# Side-chain swaps in an antibody Fv against a Paenibacillus helix-turn-helix regulator

The starting design was an antibody Fv modelled against helices and adjoining loops of a helix-turn-helix transcriptional regulator from Paenibacillus. Nothing was measured: all structures and effects on binding were computed predictions.

Target: MYVVGECRLRALLKDRKLSQAELGRRTGISRSQIGHWINDRKRVGVMGLDKARTIAEVLGLDSPYEIYEWDEIVPDKAASE

Starting design: VH: QVQLQESGPGLVKPSETLSLTCTVSGFSLSDYSVHWVRQAPGKGLEWLGVIDGEGDADYNTPFTSRLTISVDTSKNQFSLKLSSVTAADTAVYYCARSDILAFDHWGQGTLVTVSS VL: EIVLTQSPDFQSVTPKEKVTITCRASQSVRKNLHWYQQKPDQSPKLLIKHASELESGIPSRFSGSGSGTDFTLTINSLEAEDAATYYCQQSQSYPLTFGQGTKLEIK

In silico complex, binder last:
């Protein structure tokens, strides 16, 4: 099972010297929604695939998967641990 | 009204430091990054570097040892310093605002000549 | 570093003709390719952003197309005021780079 980890959007914007406002203008996503994905991950959760694809296109990423860190949880008998 | 305006000395001696200022108005520095681009006489455009409103800069590879870009948000000013100049640094220097890395507004440019 | 190669370097054209300028990237830039016009002694002016989006205030005779590595700027009916040098610029990755320029002159 793959699980979504931390949002990488703050680092991706920083590396490209782009603001959340800039991303919002280009994508049509509100700046506040972008801020919530970055700062309030636990409350608002993971962005939808449509938003992730749009952001990846604007940022020139190879995949929307780059917007998050990922973990693999392998089901095992260790659940009895 | 978005405006950018470069200023600084038009003549710099070899081996000295070229120092320019870009004064901006009509937009929030937290919302856009500013880039420096130069153009040698009769030549094409060369990207020098970028700075965001938090003061984090990145530079084109050939300039990493000589170029410093900075910002003073209280004055709406960006600065460029290029050390150890030679005749090859003679160019028109532009500052430009980017919106998702398309340069939608440019200053008028300022010619800097490196000559003895 | 992504190299942009424009074609042609120079073109002498007659008013009202269709003009096509190409830009080829050394690797995919997706749609992160922009076009500028520069007249003598002036700063560059953004014409087309993100491959095909016309910048506000730019005449509709200008259009852009392409994605990946091959891009085209088209002027559908050239006017005398369009005599200038045209540059493509990629924003896929740092360092940002420009094409070498295409100079258009009026016959």
């Amino acid at each position: 099972m793959y699980v979504v980890g931390e949002c990488r959007l703050r680092a991706l914007l920083k590396d490209r010297k782009l603001s959340q406002a800039e991303l919002g203008r280009r994508t049509g996503i509100s700046r506040s929604q972008i801020g919530h994905w970055i700062n309030d991950r636990k409350r608002v959760g993971v962005m939808g695939l449509d938003k992730a694809r749009t952001i990846a296109e604007v940022l020139g990423l190879d995949s929307p998967y780059e917007i998050y860190e990922w973990d693999e949880i392998v089901p095992d008998k260790a659940a009895s641990e | 009204q978005v405006q950018l305006q470069e200023s600084g000395p038009g003549l710099v001696k070899p081996s000295e430091t070229l120092s320019l200022t870009c004064t901006v108005s009509g937009f929030s520095l937290s919302d856009y990054s500013v880039h420096w681009v130069r153009q040698a006489p009769g030549k094409g455009l060369e990207w020098l570097g970028v700075i965001d409103g938090e003061g984090d800069a990145d530079y084109n590879t050939p300039f990493t040892s000589r170029l410093t870009i900075s910002v003073d948000t209280s004055k709406n000013q960006f600065s460029l310093k290029l050390s150890s100049v030679t005749a090859a640094d003679t160019a028109v220097y532009y500052c430009a605002r980017s919106d998702i890395l398309a340069f939608d507004h440019w200053g008028q440019g300022t010619l800097v000549t490196v000559s003895s | 570093e992504i190299v942009l190669t424009q074609s042609p370097d120079f073109q002498s054209v007659t008013p009202k003709e269709k003009v096509t300028i190409t830009c080829r990237a050394s690797q995919s830039v997706r749609k992160n390719l922009h076009w500028y016009q520069q007249k003598p002694d002036q700063s560059p002016k953004l014409l087309i952003k993100h491959a095909s989006e016309l910048e506000s205030g730019i005449p509709s005779r200008f259009s852009g197309s392409g994605s990946g590595t091959d891009f085209t700027l088209t002027i559908n009916s050239l006017e005398a005021e369009d005599a200038a040098t045209y540059y493509c610029q990629q924003s896929q990755s740092y360092p940002l780079t420009f094409g070498q320029g295409t100079k258009l002159e009026i016959k």

Residues were numbered sequentially along each chain. Heavy-chain Asp52, Glu54 and Asp56 clustered around target Lys14, while CDR-H3 lay across target Leu18, Glu22, Arg25 and Arg26. The light chain also met target Arg26, as well as Arg16 and the loop containing Gly60.

## CDR-H1 and target Arg25

Trial 1 combined heavy-chain Y32F and L101S. Tyr32 had rested against target Arg25, and Leu101, in CDR-H3, against target Leu18. Predicted binding was greatly reduced, and the variant could not be placed reliably on the target. Losing the tyrosine hydroxyl, the nonpolar leucine contact or both may have been responsible.

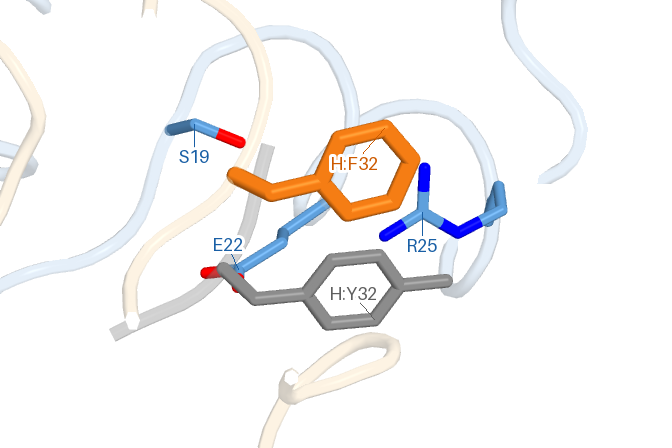
Heavy-chain Y32F is shown with target Ser19, Glu22 and Arg25, with the old side chain gray, the new one orange and target residues blue. The close-ups each come from a single predicted structure, whose polar contacts are dashed; a bond that most other predictions lack is treated as absent in the text.

In trial 2, heavy-chain Y32L alone replaced the ring beside target Arg25 with a branched aliphatic group. The swap reduced predicted binding. No dependable pose emerged, but leucine may have been a poorer partner than a flat ring for the arginine in this design.

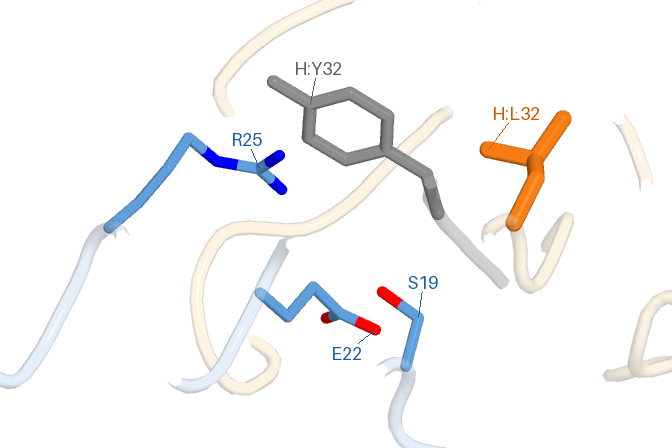
Heavy-chain Y32L is shown near target Ser19, Glu22 and Arg25.

Trial 3 changed the same tyrosine, the neighbor of target Arg25, through heavy-chain Y32R. A large reduction in predicted binding followed. The new contacts were uncertain, although repulsion between the two arginines was a plausible cause.

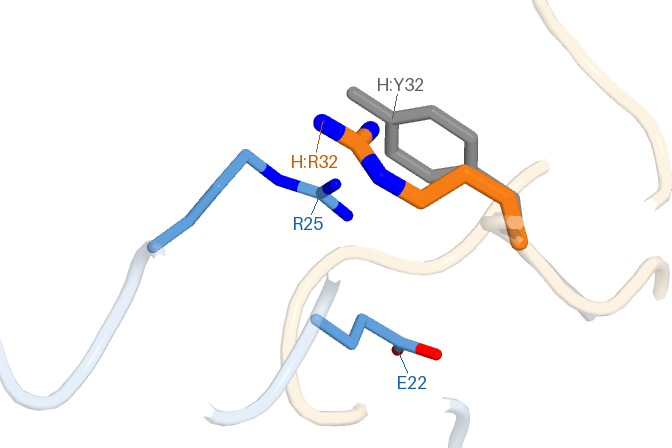
Heavy-chain Y32R is overlaid on the earlier pose beside target Glu22 and Arg25.

## The charged contacts and the light-chain edge

Trial 4 paired heavy-chain D52G with light-chain E53R. Asp52, in CDR-H2, had formed a salt bridge with target Lys14 and leaned on Lys17, while Glu53, in CDR-L2, had paired with target Arg26. Predicted binding was sharply reduced, with no trustworthy pose. Both swaps took an acid away from a basic partner, and either could have accounted for the loss.

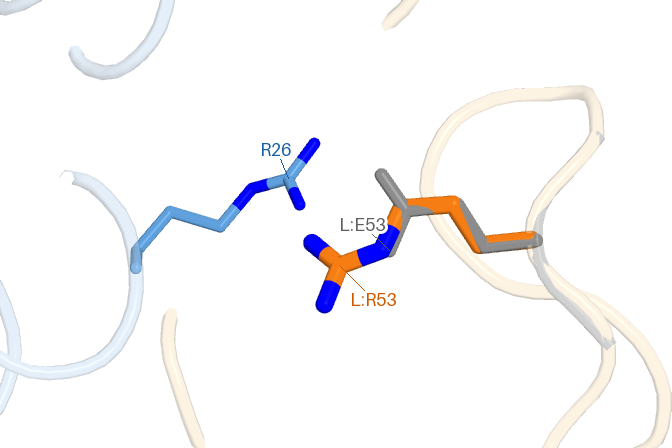
Light-chain E53R is superimposed on the earlier pose next to target Arg26.

Heavy-chain E54D and light-chain E53T made up trial 5, shortening an acid paired with target Lys14 and removing the one paired with target Arg26. Together they greatly reduced predicted binding. The binding geometry was unresolved, so weaker charge pairing remained only a likely explanation.

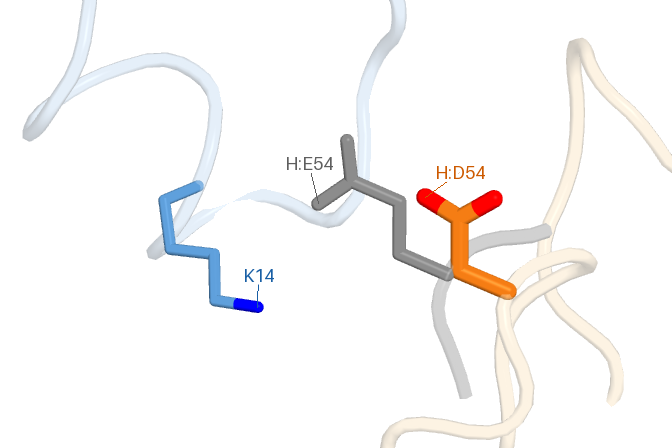
Heavy-chain E54D is shown with target Lys14.

Trial 6 introduced heavy-chain D99S in CDR-H3, where the aspartate had bridged to target Arg25 while lying near the like charge of target Glu22. Predicted binding was much reduced, and no reliable placement was found. Whatever the aspartate supplied, through charge or loop shape, apparently outweighed any relief from repulsion.

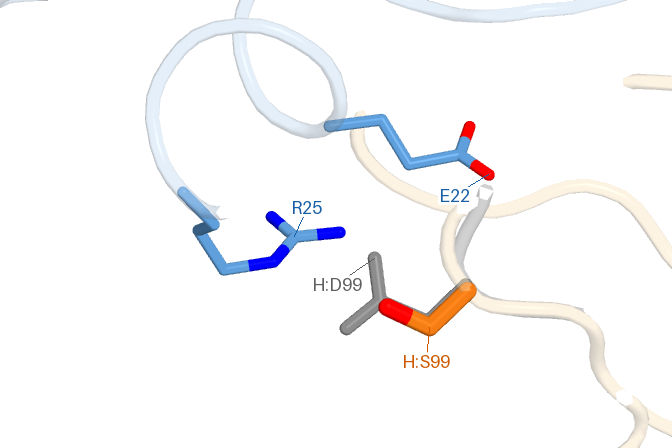
Heavy-chain D99S is laid onto the earlier pose with target Glu22 and Arg25.

Trial 7 joined light-chain R30N and Y94T. Arg30, in CDR-L1, had touched target Gly60 and hydrogen-bonded to the Leu61 backbone. Tyr94, in CDR-L3, had lain against target Arg16 and bonded to its backbone. The result was a large reduction in predicted binding, leaving the start as the best design so far. The shorter side chains may have failed to reach the target backbone, but the pose was too uncertain to tell.

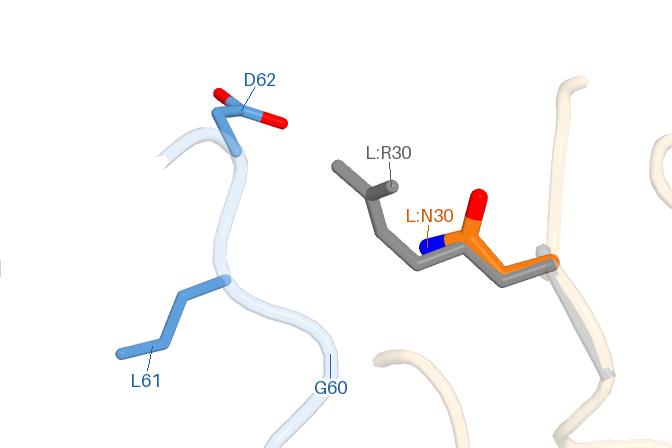
Light-chain R30N is overlaid on the earlier pose near target Gly60, Leu61 and Asp62.

## The heavy-chain loops and the surface from Lys14 to Arg26

Trial 8 made the heavy-chain swap I100D in CDR-H3. The isoleucine had contacted target Leu18, Glu22, Arg26 and Val58, with its backbone hydrogen-bonded to Glu22. Predicted binding was improved, and the swap was carried forward. Asp100 kept the backbone bond and the contact with target Arg26, to which it added a salt bridge. That pairing probably compensated for the packing lost elsewhere.

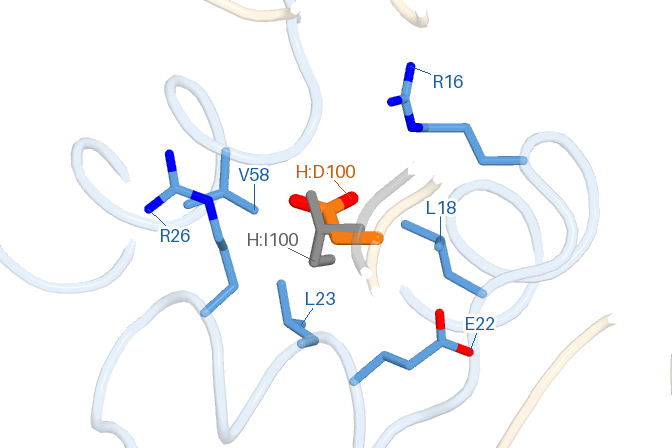
Heavy-chain I100D is shown among target Leu18, Glu22, Arg26 and Val58.

Trial 9 added heavy-chain S30H at a CDR-H1 position that only grazed target Ser19. Predicted binding was essentially unchanged, and the swap was not kept. Histidine made the same marginal contact, suggesting that the position was too peripheral to contribute much.

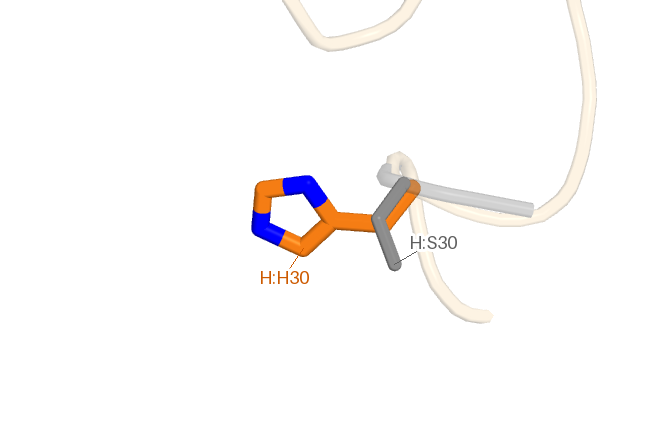
Heavy-chain S30H is shown with no target residue near enough to be drawn.

In trial 10, heavy-chain D52N and E54D altered two salt-bridge partners of target Lys14, of which Asp52 also touched target Lys17. The pair strongly reduced predicted binding and gave no credible pose. Neutralizing one acid and shortening another may have disrupted the cluster around the lysine, though their effects could not be separated.

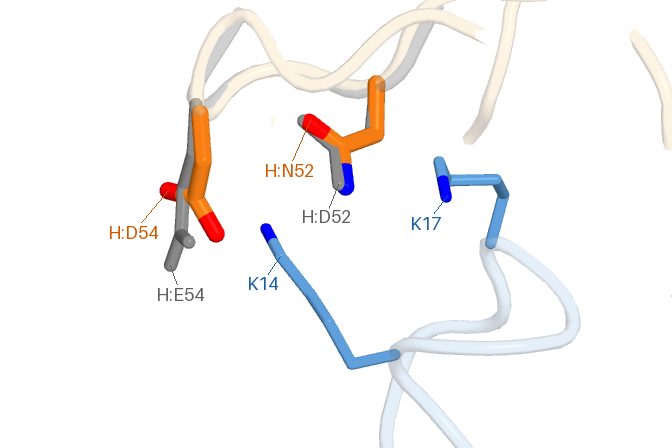
Heavy-chain D52N and E54D are superimposed on the earlier pose with target Lys14 and Lys17.

Trial 11 combined heavy-chain S30N with light-chain H50E. Ser30 had brushed target Ser19, whereas His50, in CDR-L2, had rested on target Arg26 and hydrogen-bonded to it. Predicted binding was greatly reduced, and the contacts could not be assigned. Light-chain Glu53 and heavy-chain Asp100 already engaged that arginine, so another acid may have crowded like charges together, although the histidine swap was not tested alone.

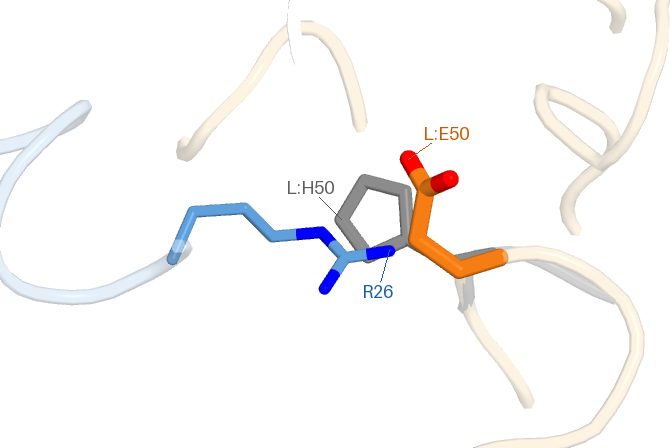
Light-chain H50E is laid onto the earlier pose beside target Arg26.

Heavy-chain S98I, in trial 12, enlarged a CDR-H3 residue that had made only glancing contact with target Glu22. This reduced predicted binding by a wide margin. No reliable complex was obtained, but the bulky, branched side chain might have distorted the loop.

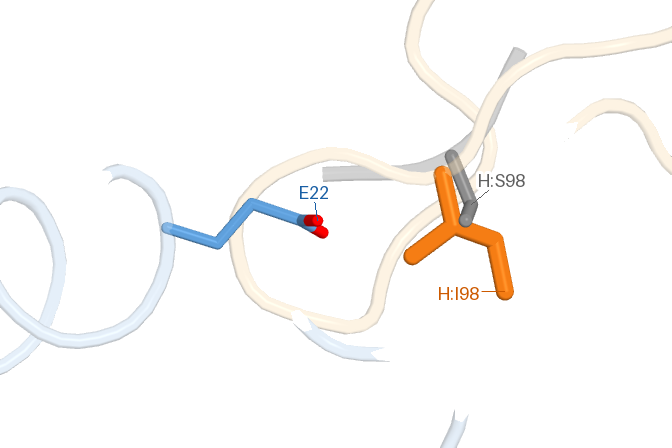
Heavy-chain S98I is overlaid on the earlier pose near target Glu22.

Trial 13 brought together heavy-chain Y32L and D100M. In the best design so far, Tyr32 touched and hydrogen-bonded to target Arg25, while Asp100 bridged to target Arg26 and bonded through its backbone to Glu22. Predicted binding improved, and both swaps were retained. Leu32 had no persistent target contact. Met100 gave up the salt bridge but kept the backbone bond and lay along target Leu18, Glu22 and Arg26. Its flexible, nonpolar chain may have suited the leucine and the hydrocarbon stems of the charged residues. Y32L alone had been unfavorable, which hinted at methionine as the source of the gain, but that comparison involved a different background.

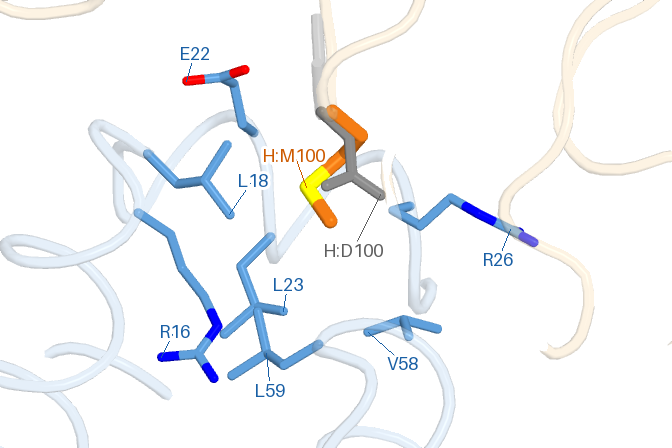
Heavy-chain D100M is shown among target Leu18, Glu22, Arg26 and their neighbors.

## The flanks of CDR-H3

Trial 14 applied heavy-chain E54D and light-chain E53T to the Met100 design, in which the glutamates still paired with target Lys14 and Arg26, respectively. As in trial 5, predicted binding was greatly reduced. Asp54 kept its salt bridge, Thr53 made no lasting contact, and the pose shifted. Heavy-chain Ser33 and Val50 lost hold of target Lys17. Heavy-chain Asp31 traded a salt bridge with target Arg31 for one with Arg25, gained a hydrogen bond to Ser19 and approached the like-charged Glu22. The missing bridge to target Arg26 was a plausible cause, but the shorter heavy-chain acid could also have pulled the interface out of register.

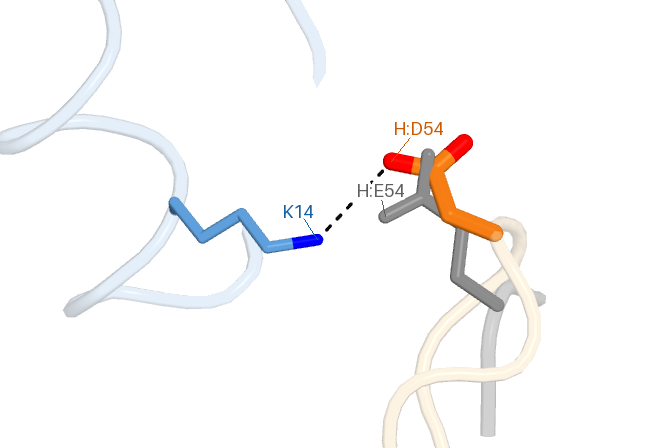
Heavy-chain E54D is shown beside target Lys14.

Trial 15 coupled heavy-chain V34K, at a CDR-H1 position without regular target contact, to light-chain N32S, where the CDR-L1 asparagine had skimmed target Glu57, Val58 and Gly60. The pair improved predicted binding and was carried forward. Neither new residue engaged the target steadily. Elsewhere, light-chain Tyr94 gained contact with target Lys17, while heavy-chain Asp31 and Asp99 lost salt bridges to target Arg31 and Arg25, respectively. These contacts did not readily explain the improvement.

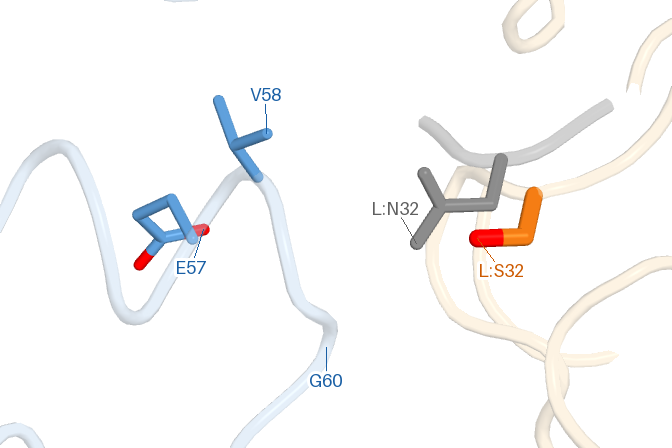
Light-chain N32S is shown near target Glu57, Val58 and Gly60.

Trial 16 removed two hydroxyls through heavy-chain S33A and light-chain Y94F. Ser33 had hydrogen-bonded to the backbone of target Lys17, and Tyr94 to that of target Arg16 while touching both residues. Predicted binding was sharply reduced. Ala33 and Phe94 both touched target Lys17, but the backbone bonds were gone. Other contacts rearranged, including loss of the heavy-chain Asp31 backbone bond to target Ser19. Nonpolar contact apparently could not replace at least one of the hydroxyls.

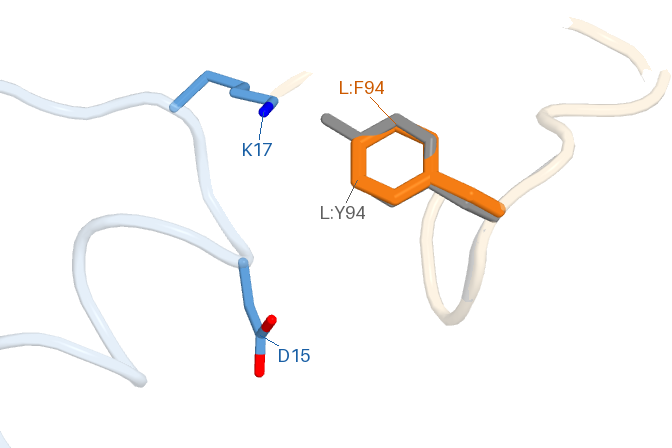
Light-chain Y94F is shown with target Asp15 and Lys17, with the old binder laid onto the new pose.

## The interface as a whole

The best design overall came from trial 15, and its predicted binding was greatly improved over the start. It carried heavy-chain Y32L, V34K and I100M with light-chain N32S, and its interface was modelled with confidence.

Final design: VH: QVQLQESGPGLVKPSETLSLTCTVSGFSLSDLSKHWVRQAPGKGLEWLGVIDGEGDADYNTPFTSRLTISVDTSKNQFSLKLSSVTAADTAVYYCARSDMLAFDHWGQGTLVTVSS VL: EIVLTQSPDFQSVTPKEKVTITCRASQSVRKSLHWYQQKPDQSPKLLIKHASELESGIPSRFSGSGSGTDFTLTINSLEAEDAATYYCQQSQSYPLTFGQGTKLEIK

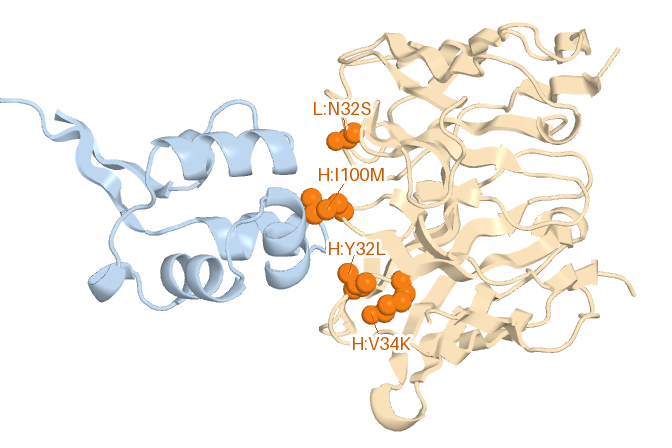
The final complex is shown with the target pale blue, the binder pale orange and side chains that differ from the start as orange spheres.

The predictions favored acids facing the target's basic side chains: heavy-chain Asp52, Glu54 and Asp56 around Lys14, heavy-chain Asp31 at Arg25, and light-chain Glu53 at Arg26. Centrally, they favored nonpolar heavy-chain Met100 and Leu101 over target Leu18. Aspartate also served at heavy-chain position 100, and every residue tried there kept the backbone bond to target Glu22. Hydrogen bonds to the target backbone completed the site, from the hydroxyls of heavy-chain Ser33 and light-chain Tyr94 to Lys17 and Arg16, and from light-chain Arg30 and Gln92 to Gly60.

Single swaps argued against arginine at heavy-chain position 32, isoleucine at 98 and serine at 99, while leucine at 32 was favored only alongside Met100. Paired swaps, with less certainty about the residue responsible, argued against trimming or removing the salt-bridging acids, losing the backbone-bonding hydroxyls, making heavy-chain Leu101 small and polar, or replacing light-chain His50 with another acid.